# Mutations in an antibody Fv modelled against the sensor protein CitS

Target, CitS from *Halalkalibacterium halodurans*: AQTHEFSNKLNTISGFLQLGKIDEAVDFIQKERKIQQEWIHFFIERVNDPTVSAVLLGKISQAQELGIDVDIDPSSQLLTPLQERQQELLVTMIGNLLENAFDALLASGIENKKIYISFTDMGDDFIFEVEDNGPGIPPQLMESIFEEGFSTKEGTHRGFGLALVKKAVHELGGAIFLEEGELGGACFVLTIPKHE

Starting Fv: VH: EVQLVESGGGLVQPGGSLRLSCAASGFTFSNYAIHWVRQAPGKGLEWVARISWSGKYTRYADSVKGRFTISADTSKNTAYLQMNSLRAEDTAVYYCARGGFRYPLDYWGQGTLVTVSS VL: DIQMTQSPSSLSASVGDRVTITCRASQSIYSYVAWYQQKPGKAPKLLIYAASSLESGVPSRFSGSRSGTDFTLTISSLQPEDFATYYCQQYYSWPLTFGQGTKVEIK

Predicted structure:
């Protein structure tokens, strides 16, 4: 996936240069280099699992294409090695939580779409948080958003994939919580015990 | 099989009171809410009230606030609509329906007729 | 309150016709729209939710769509059993509100 996207970006740059649009090529390179390098350096230093890094980078790139501003808490880290099953399920959970946030933000029509991500391995649990500034989730629906099939009857596009996240985190002995966030939308928190 | 069955309708004088019941079965109640929707003869649908199955979250249409009270008894899987200070314009078929906040009304009962007439 | 302005109020159509009913919301409600069918003497039945999702057990000739605040219910090939009144409904915010209904007569 990264190789395919890289190839496409090279073709874009080549196209600008072949048309003599030097300023556009430079602007494109600076934008892509700044965004990609900044995130690449962050993940090299802070995330020791290449599969988790790839899913986060892919989703951040997707968010940028959708006009969604993504920020990551600078203290975030995942340096503790993941067991194979933890890695497989965490990738699925992160992907689904971010897609849920994308869908809610796109359906909301708000102009300044934001997502805040934080994660840590400093305690006895891995903790991941995904917060958005979209429509929140009413308290009476908090449990039902995790049920299979709920999202097909709900017009928010929230809840799609959340049943899978709940199943996955429970398989790892962890939990998912919905908390109030500072951005005014939904804040999903995953906790996963480190037990080997 | 999801089922909702209303009862308690009838003829009542203006200023009177009536209690409607909605017996529910066939689903996990804690994940849903029960709504009351009414339909005056020959008219459209009007949402009246709703209660989360926990009993914690209620909402009322402005036309019935202060006069109607929605409640639920989880031990009997039944929701209630207590209607006080009834007026002629409250005459309608009253339906209970399963739903929730930002969740469609996906199952409806058969309705029970309330007639407010002197 | 969010008003749902439904049109037409009634229509007559022949078996096999394509029928379109529209509903306009007075403000943004995203895709929080349901369509119900009500036959005489019966309770409403959910057909479409989330503007375009077909409820289980509903024939595929029914479909829904959204363009901004405009919502459409389409019956691609009208059948005799489709004689009914149809209502749109927003479920984005309280109070829940319905369109005034569209009576479909088969002629």
């Amino acid at each position: 996936a990264q190789t395919h996207e890289f190839s496409n970006k090279l073709n874009t740059i080549s196209g600008f240069l072949q048309l003599g649009k030097i300023d556009e090529a430079v602007d494109f390179i600076q934008k892509e280099r700044k965004i990609q390098q900044e995130w690449i350096h962050f993940f090299i230093e802070r995330v020791n699992d290449p599969t988790v890094s790839a899913v986060l980078l892919g989703k951040i790139s997707q968010a940028q294409e959708l006009g969604i501003d993504v920020d990551i808490d600078p203290s975030s880290q995942l340096l503790t090695p993941l067991q194979e099953r933890q890695q497989e399920l965490l990738v699925t959970m992160i992907g689904n939580l971010l897609e849920n946030a994308f869908d809610a933000l796109l359906a909301s029509g708000i102009e300044n779409k934001k997502i805040y991500i934080s994660f840590t391995d400093m305690g006895d649990d891995f903790i991941f948080e995904v917060e958005d500034n979209g429509p929140g989730i009413p308290p009476q629906l908090m449990e039902s958003i995790f049920e299979e099939g709920f999202s097909t009857k709900e017009g928010t596009h929230r809840g799609f994939g959340l049943a899978l996240v709940k199943k996955a985190v429970h398989e790892l002995g962890g939990a998912i919580f919905l908390e109030e966030g500072e951005l005014g939308g939904a804040c999903f928190v995953l906790t996963i015990p480190k037990h080997e | 099989e999801v089922q909702l069955v209303e009862s308690g309708g009838g003829l009542v004088q203006p200023g009177g009171s009536l209690r409607l019941s909605c017996a529910a079965s066939g689903f996990t109640f804690s994940n849903y809410a029960i709504h009351w929707v009414r339909q005056a003869p020959g008219k459209g649908l009007e949402w009246v009230a709703r209660i989360s199955w926990s009993g914690k979250y209620t909402r009322y249409a402005d036309s019935v606030k202060g006069r109607f009270t929605i409640s639920a008894d989880t031990s009997k899987n039944t929701a209630y609509l207590q209607m006080n200070s009834l007026r002629a314009e409250d005459t309608a078929v009253y339906y209970c329906a399963r739903g929730g906040f930002r969740y469609p009304l996906d199952y409806w009962g058969q309705g029970t007729l309330v007639t407010v007439s002197s | 309150d969010i008003q749902m302005t439904q049109s037409p109020s009634s229509l007559s159509a022949s078996v096999g016709d394509r029928v379109t009913i529209t509903c306009r919301a007075s403000q943004s409600i995203y895709s929080y729209v349901a369509w119900y069918q009500q036959k005489p003497g019966k309770a409403p039945k959910l057909l479409i939710y989330a503007a375009s999702s077909l409820e289980s057990g509903v024939p595929s000739r029914f479909s829904g769509s959204r363009s901004g605040t405009d919502f459409t219910l389409t019956i691609s090939s009208l059948q005799p059993e489709d004689f009914a009144t149809y209502y749109c409904q927003q479920y984005y915010s309280w109070p829940l509100t319905f369109g005034q209904g569209t009576k479909v007569e088969i002629k």

The site consists mainly of strands and loops. It is rich in acidic residues, including Asp71, Asp73, Asp124, Glu129, Glu179 and Glu182, while Pro74, Tyr116, Met122 and Ile127 offer nonpolar surface.

All structures and outcomes here are computed, by comparing predicted interfaces, and none is measured. Binder residues carry a VH or VL prefix, and unprefixed residues belong to CitS. Numbering is sequential along each chain. Each variant is built on the reference, the best design so far.

## VH Lys56Gly, VL Glu55Gln and VL Trp94Tyr

These mutations in CDR-H2, CDR-L2 and CDR-L3, when placed in the starting Fv, leave predicted binding as poor as it was. Neither design docks reliably, so there are no contacts to compare, and the starting Fv remains the reference.

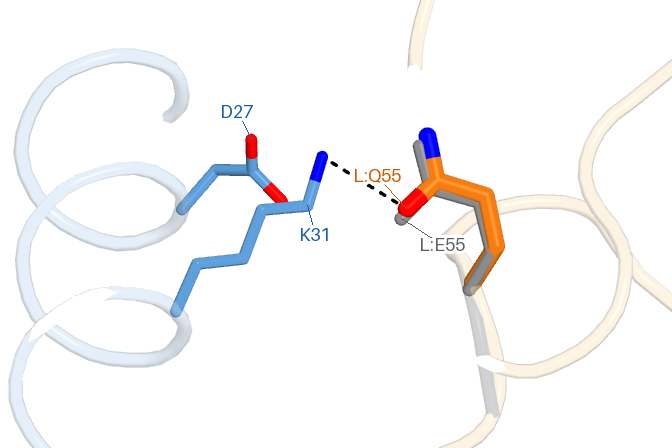
VL Glu55Gln is shown near Asp27 and Lys31, with the old binder overlaid on the new pose (old side chain gray, new orange, target residues blue). Here and below, any dashes link polar atoms that lie close in one sampled model; some don't hold up in repeat predictions, and the text doesn't count them.

## VH Ser54Arg and VH Lys56Gly

With this CDR-H2 pair in place, the Fv is predicted to bind better. A defined pose emerges in which VH Arg54 rests against Trp39 and Asp71, neighbours that suit a long, positive side chain. VH Gly56 makes no persistent contact, although glycine may let the loop bend more freely. Neither mutation is tested alone, and both enter the reference.

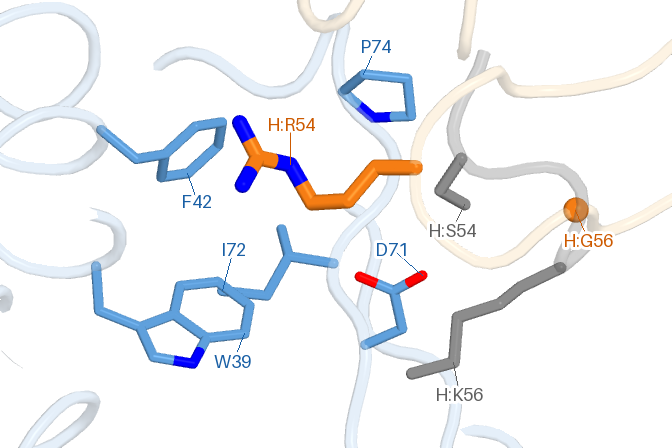
VH Ser54Arg and VH Lys56Gly are shown near Trp39, Asp71 and Pro74, with the old binder overlaid on the new pose.

## VH Tyr57Val, VH Gly99Asn, VH Phe101Lys and VH Tyr103Trp

Predicted binding after these mutations is reduced. In the reference, VH Tyr57 of CDR-H2 lies against Asp71, Tyr116 and Leu183 and hydrogen-bonds to the Ile115 backbone. In CDR-H3, VH Tyr103 meets Ser75 and Met122, while VH Gly99 and VH Phe101 only graze the target. The variant has no reliable pose and is dropped. Loss of aromatic packing is a possible cause, but no single mutation can be blamed.

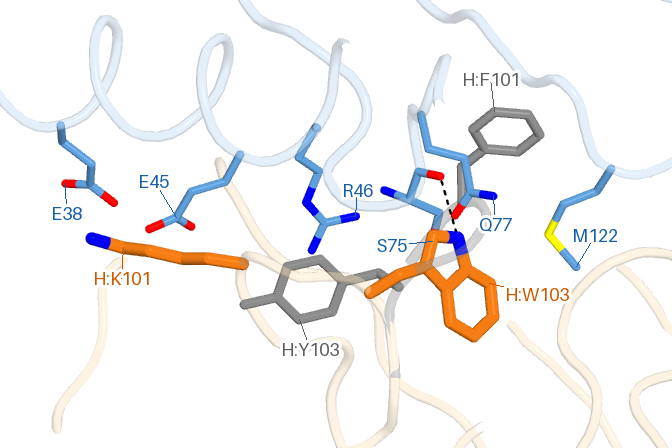
VH Tyr103Trp and VH Phe101Lys are shown near Arg46, Ser75 and Met122, with the old binder overlaid on the new pose.

## VH Arg54Ser and VL Ser28Arg

This pair, when placed in the reference, shifts predicted binding unfavorably. It removes the arginine that meets Trp39 and Asp71 and adds one at a CDR-L1 position with no stable contact. Docking becomes uncertain, perhaps because this reference leans on VH Arg54, and neither mutation is kept.

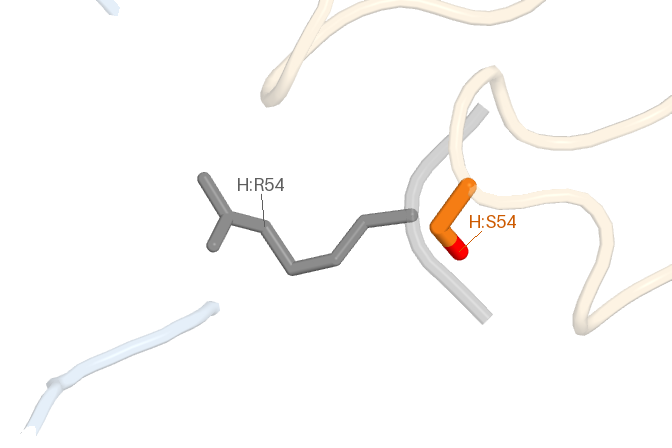
VH Arg54Ser is shown with the old binder overlaid on the new pose and no target residue close enough to draw.

## VH Asn31Arg and VH Arg54Ser

With these mutations in place, the Fv is expected to bind worse. In the reference, VH Asn31 of CDR-H1 hydrogen-bonds to Glu45 and, through its backbone, to Arg46. Replacing it along with VH Arg54 disturbs both contact points and leaves the pose unresolved. Their effects cannot be separated, and the reference stands.

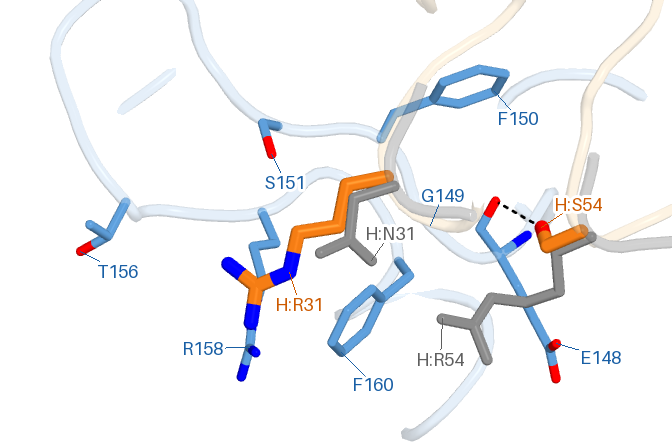
VH Asn31Arg and VH Arg54Ser are shown near Glu148, Phe150 and Arg158, with the old binder overlaid on the new pose.

## VH Ala33His, VH Arg54Ser, VL Glu55Gln, VL Tyr91His and VL Leu96Tyr

Predicted binding after these mutations is greatly improved, and all enter the reference. VH His33 in CDR-H1 packs against and hydrogen-bonds to Asp73, where alanine has no lasting contact. VH Ser54 trades the arginine's packing for a hydrogen bond to Asp71 and contact with Pro74, so arginine is dispensable in this background. In CDR-L3, VL His91 brushes Met122, while VL Tyr96, like VL Gln55, has no regular partner.

The interface also rearranges. VH Arg50 loses its bonds to Asp73 and Tyr116, and VH Gly55 its backbone bond to Asp71. Meanwhile VH Phe101 reaches Ile127, VH Arg102 forms a salt bridge with Glu179, and VH Tyr103 bonds to the Ser75 backbone. The histidine at Asp73 and a better seated CDR-H3 are plausible contributors, but the gain belongs to the whole set.

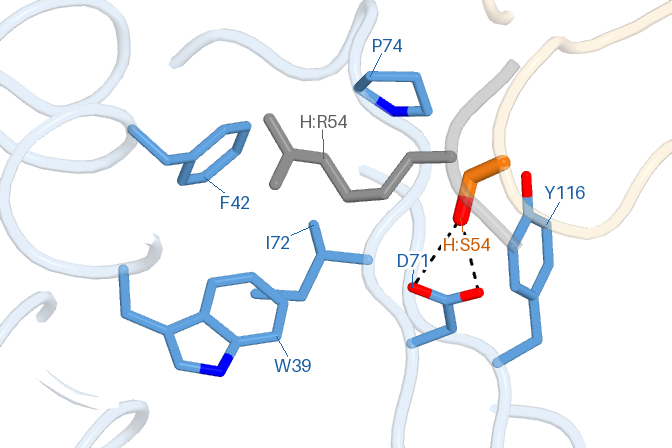
VH Arg54Ser is shown near Trp39, Asp71, Pro74 and Tyr116.

## VL Ser31Tyr

VL Ser31Tyr shifts predicted binding sharply for the worse and is discarded. The CDR-L1 serine sits against Asp124 and bonds to its backbone, whereas tyrosine bonds along the backbone from Met122 to Asp125. Despite this and some new VH contacts, VH Arg102 loses its salt bridges to Glu129 and Glu179, and VH Tyr103 its bond to Ser75. The bulky ring may gain its local contacts by displacing CDR-H3.

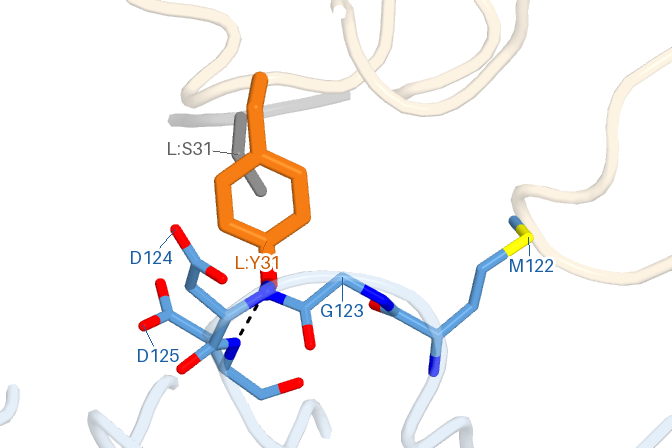
VL Ser31Tyr is shown beside Met122, Gly123, Asp124 and Asp125.

## VH Phe101Tyr, VL Ser28Arg and VL Ser53His

With these mutations in place, the modelled Fv binds better. VH Tyr101 keeps the backbone bond to Ser75 and the ring's packing against Ser118, Phe119, Thr120, Ile127 and Glu129, and adds a hydrogen bond to Glu129. VL Arg28 now meets Phe177, and VL His53 in CDR-L2 lightly touches Asp124, where neither serine has a stable contact. Pairing a hydroxyl with a carboxylate is a likely benefit, though not an isolated one. All three are carried forward.

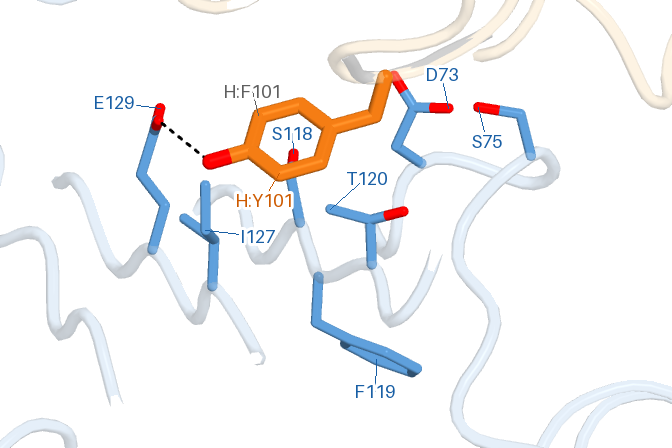
VH Phe101Tyr is shown near Ser75, Ser118, Thr120, Ile127 and Glu129.

## VL His53Lys

Predicted binding after VL His53Lys is essentially unchanged. Lysine replaces the glancing contact at Asp124 with a hydrogen bond to the Met122 backbone, but brings its positive charge close to Lys194. The bond and the repulsion may cancel, and the reference keeps histidine.

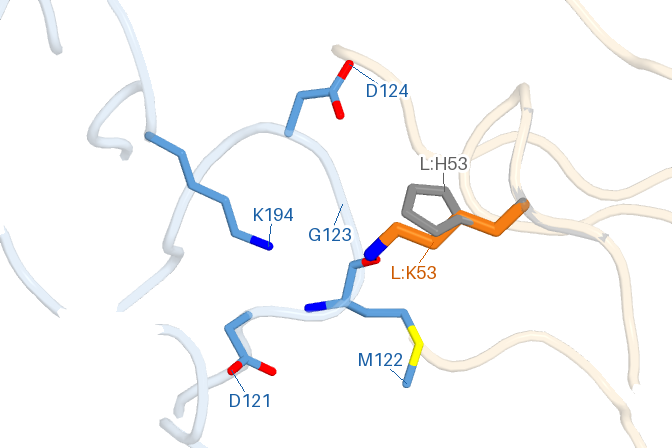
VL His53Lys is shown near Met122, Asp124 and Lys194.

## VH Asn31Asp

VH Asn31Asp leaves predicted binding about where it was. Asparagine in this reference only skims Arg46, Pro74 and Ser75. Aspartate bonds to Ser75 backbone to backbone, which needs no particular side chain. Elsewhere, VH Tyr103 gains a bond to Arg46 while VH Tyr57 loses one to Asp71, suggesting an even trade. The mutation is not kept.

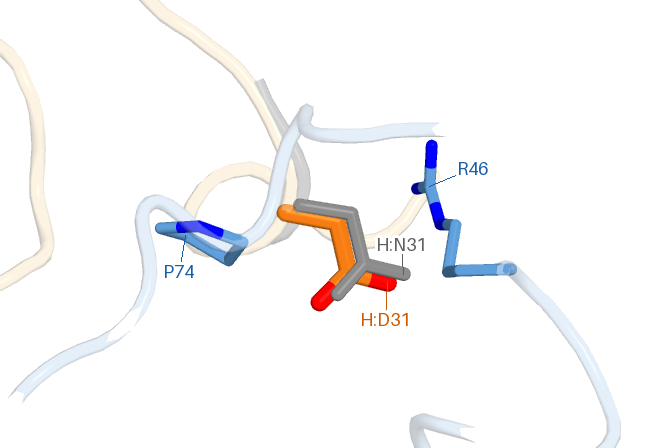
VH Asn31Asp is shown near Arg46 and Pro74.

## VH Tyr103Trp

With VH Tyr103Trp in place, the Fv is predicted to bind slightly better and becomes the reference. Tryptophan retains the packing against Ser75 and Met122 but gives up tyrosine's hydrogen bonds to the Ser75 backbone and Gln77. An indole suits a methionine neighbour, yet the contacts do not explain the small gain.

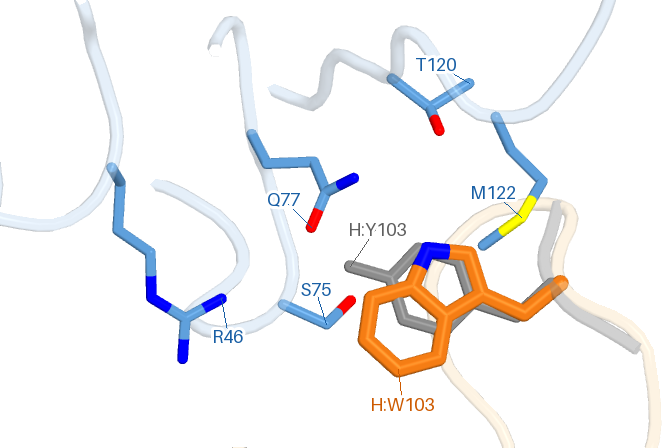
VH Tyr103Trp is shown near Ser75, Gln77 and Met122.

## VH Gly55His

Computed binding after VH Gly55His is about the same. Histidine extends from CDR-H2 onto Asp71, Pro74 and Tyr116, where glycine has no stable contact. However, VH Ser52 loses its bonds to Asp73 and Tyr116, and VH Arg50 its salt bridge to Glu182. The new packing appears to be paid for by its neighbours, and glycine stays.

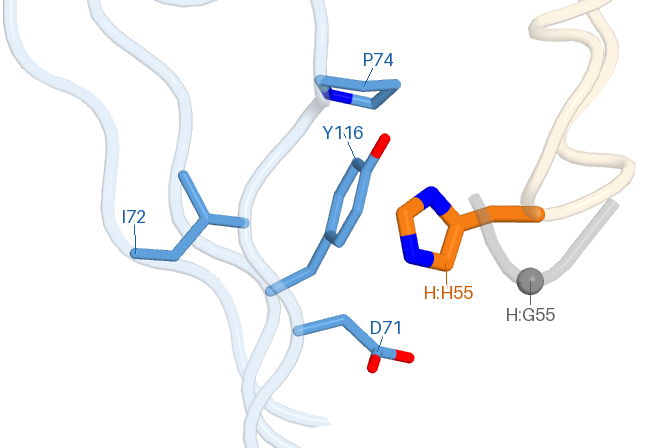
VH Gly55His is shown near Asp71, Pro74 and Tyr116.

## VH Gly55His and VL His53Lys

Placed together in the reference, these mutations leave predicted binding much as it was. VH His55 hydrogen-bonds to Asp71 and lies against Tyr116, while VL Lys53 again reaches the Met122 backbone near Lys194. The bonds from VH Ser52 to Asp73 and from VH Tyr57 to Asp71 disappear, possibly offsetting the gains. Neither mutation is adopted.

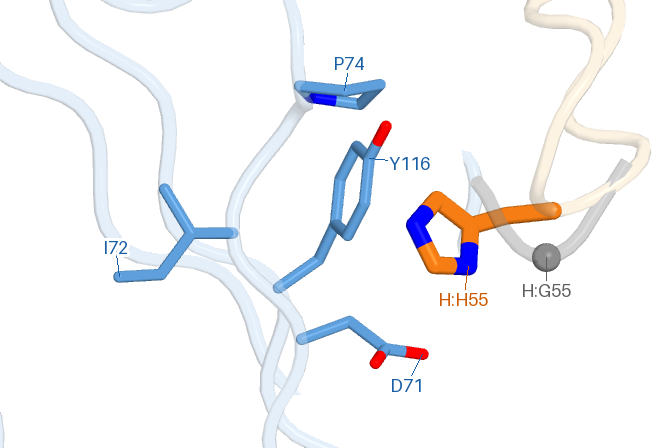
VH Gly55His is shown beside Asp71, Ile72, Pro74 and Tyr116.

## VH Trp103Thr

With VH Trp103Thr in place, the Fv is expected to bind about equally well. Threonine loses contact with Ser75 but still meets Met122, which VL Ala50 now also touches, and VH Tyr57 loses its bond to Asp71. A large ring thus seems unnecessary here, perhaps because Met122 stays covered. The reference retains tryptophan.

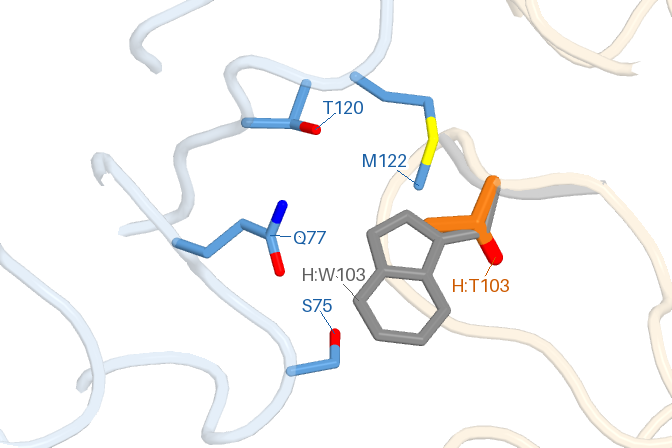
VH Trp103Thr is shown near Ser75, Thr120 and Met122.

## VL Gln55Glu

Predicted binding after VL Gln55Glu is effectively unchanged, so glutamine stays. Neither residue engages CitS, although contacts shift elsewhere, mostly in CDR-H2. This reversion suggests that VL Glu55Gln contributes little to the large gain it accompanies earlier.

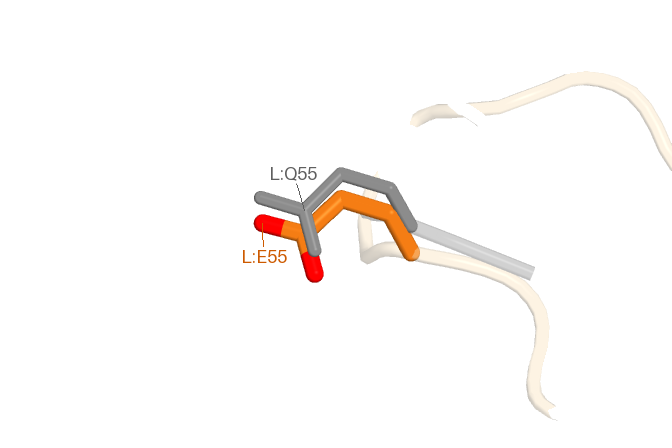
VL Gln55Glu is shown with no target residue close enough to draw.

## The resulting design

The best design overall is the variant made by VH Tyr103Trp alone: VH: EVQLVESGGGLVQPGGSLRLSCAASGFTFSNYHIHWVRQAPGKGLEWVARISWSGGYTRYADSVKGRFTISADTSKNTAYLQMNSLRAEDTAVYYCARGGYRWPLDYWGQGTLVTVSS VL: DIQMTQSPSSLSASVGDRVTITCRASQRIYSYVAWYQQKPGKAPKLLIYAASHLQSGVPSRFSGSRSGTDFTLTISSLQPEDFATYYCQQHYSWPYTFGQGTKVEIK

Relative to the start, it carries VH Ala33His, Lys56Gly, Phe101Tyr and Tyr103Trp, and VL Ser28Arg, Ser53His, Glu55Gln, Tyr91His and Leu96Tyr. Its interface is modelled with confidence, and its predicted binding is far better.

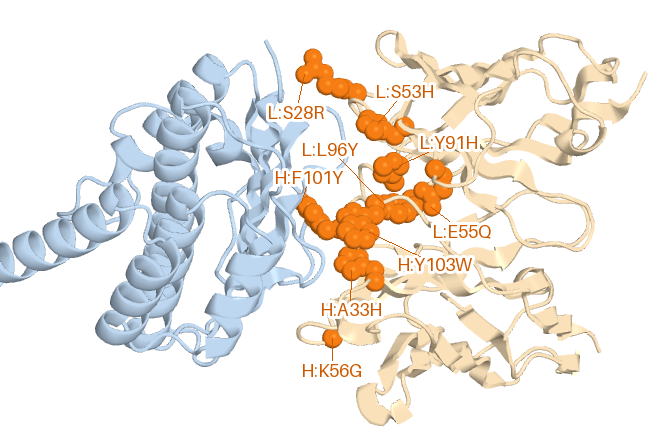
The final complex shows CitS in pale blue and the Fv in pale orange, with side chains that differ from the start as orange spheres.

## What the predictions favor against CitS

The predictions favor hydrogen-bond donors and positive charges facing the acidic residues. VH His33 and VH Ser52 bond to Asp73, VH Arg102 pairs with Glu129 and Glu179, and VH Arg50 and VH Arg59 pair with Glu182. VH Tyr57 and VH Tyr101 combine ring packing on the strands with bonds to Asp71 and Glu129, respectively.

Met122 and Ile127 take largely nonpolar cover, supplied by VH Trp103, VH Pro104, VL Tyr32, VL Tyr49 and VL Tyr92, although threonine serves about as well at VH 103. Beside Asp124, the small VL Ser31 is strongly preferred to tyrosine.

Bulk at VL 31 is the clearest thing to avoid, and replacing the rings at VH 57 and VH 101 looks risky, though it is tested only within a group. Extra contacts at VH 55 or VL 53 bring no predicted benefit when they displace existing bonds or put a positive charge near Lys194.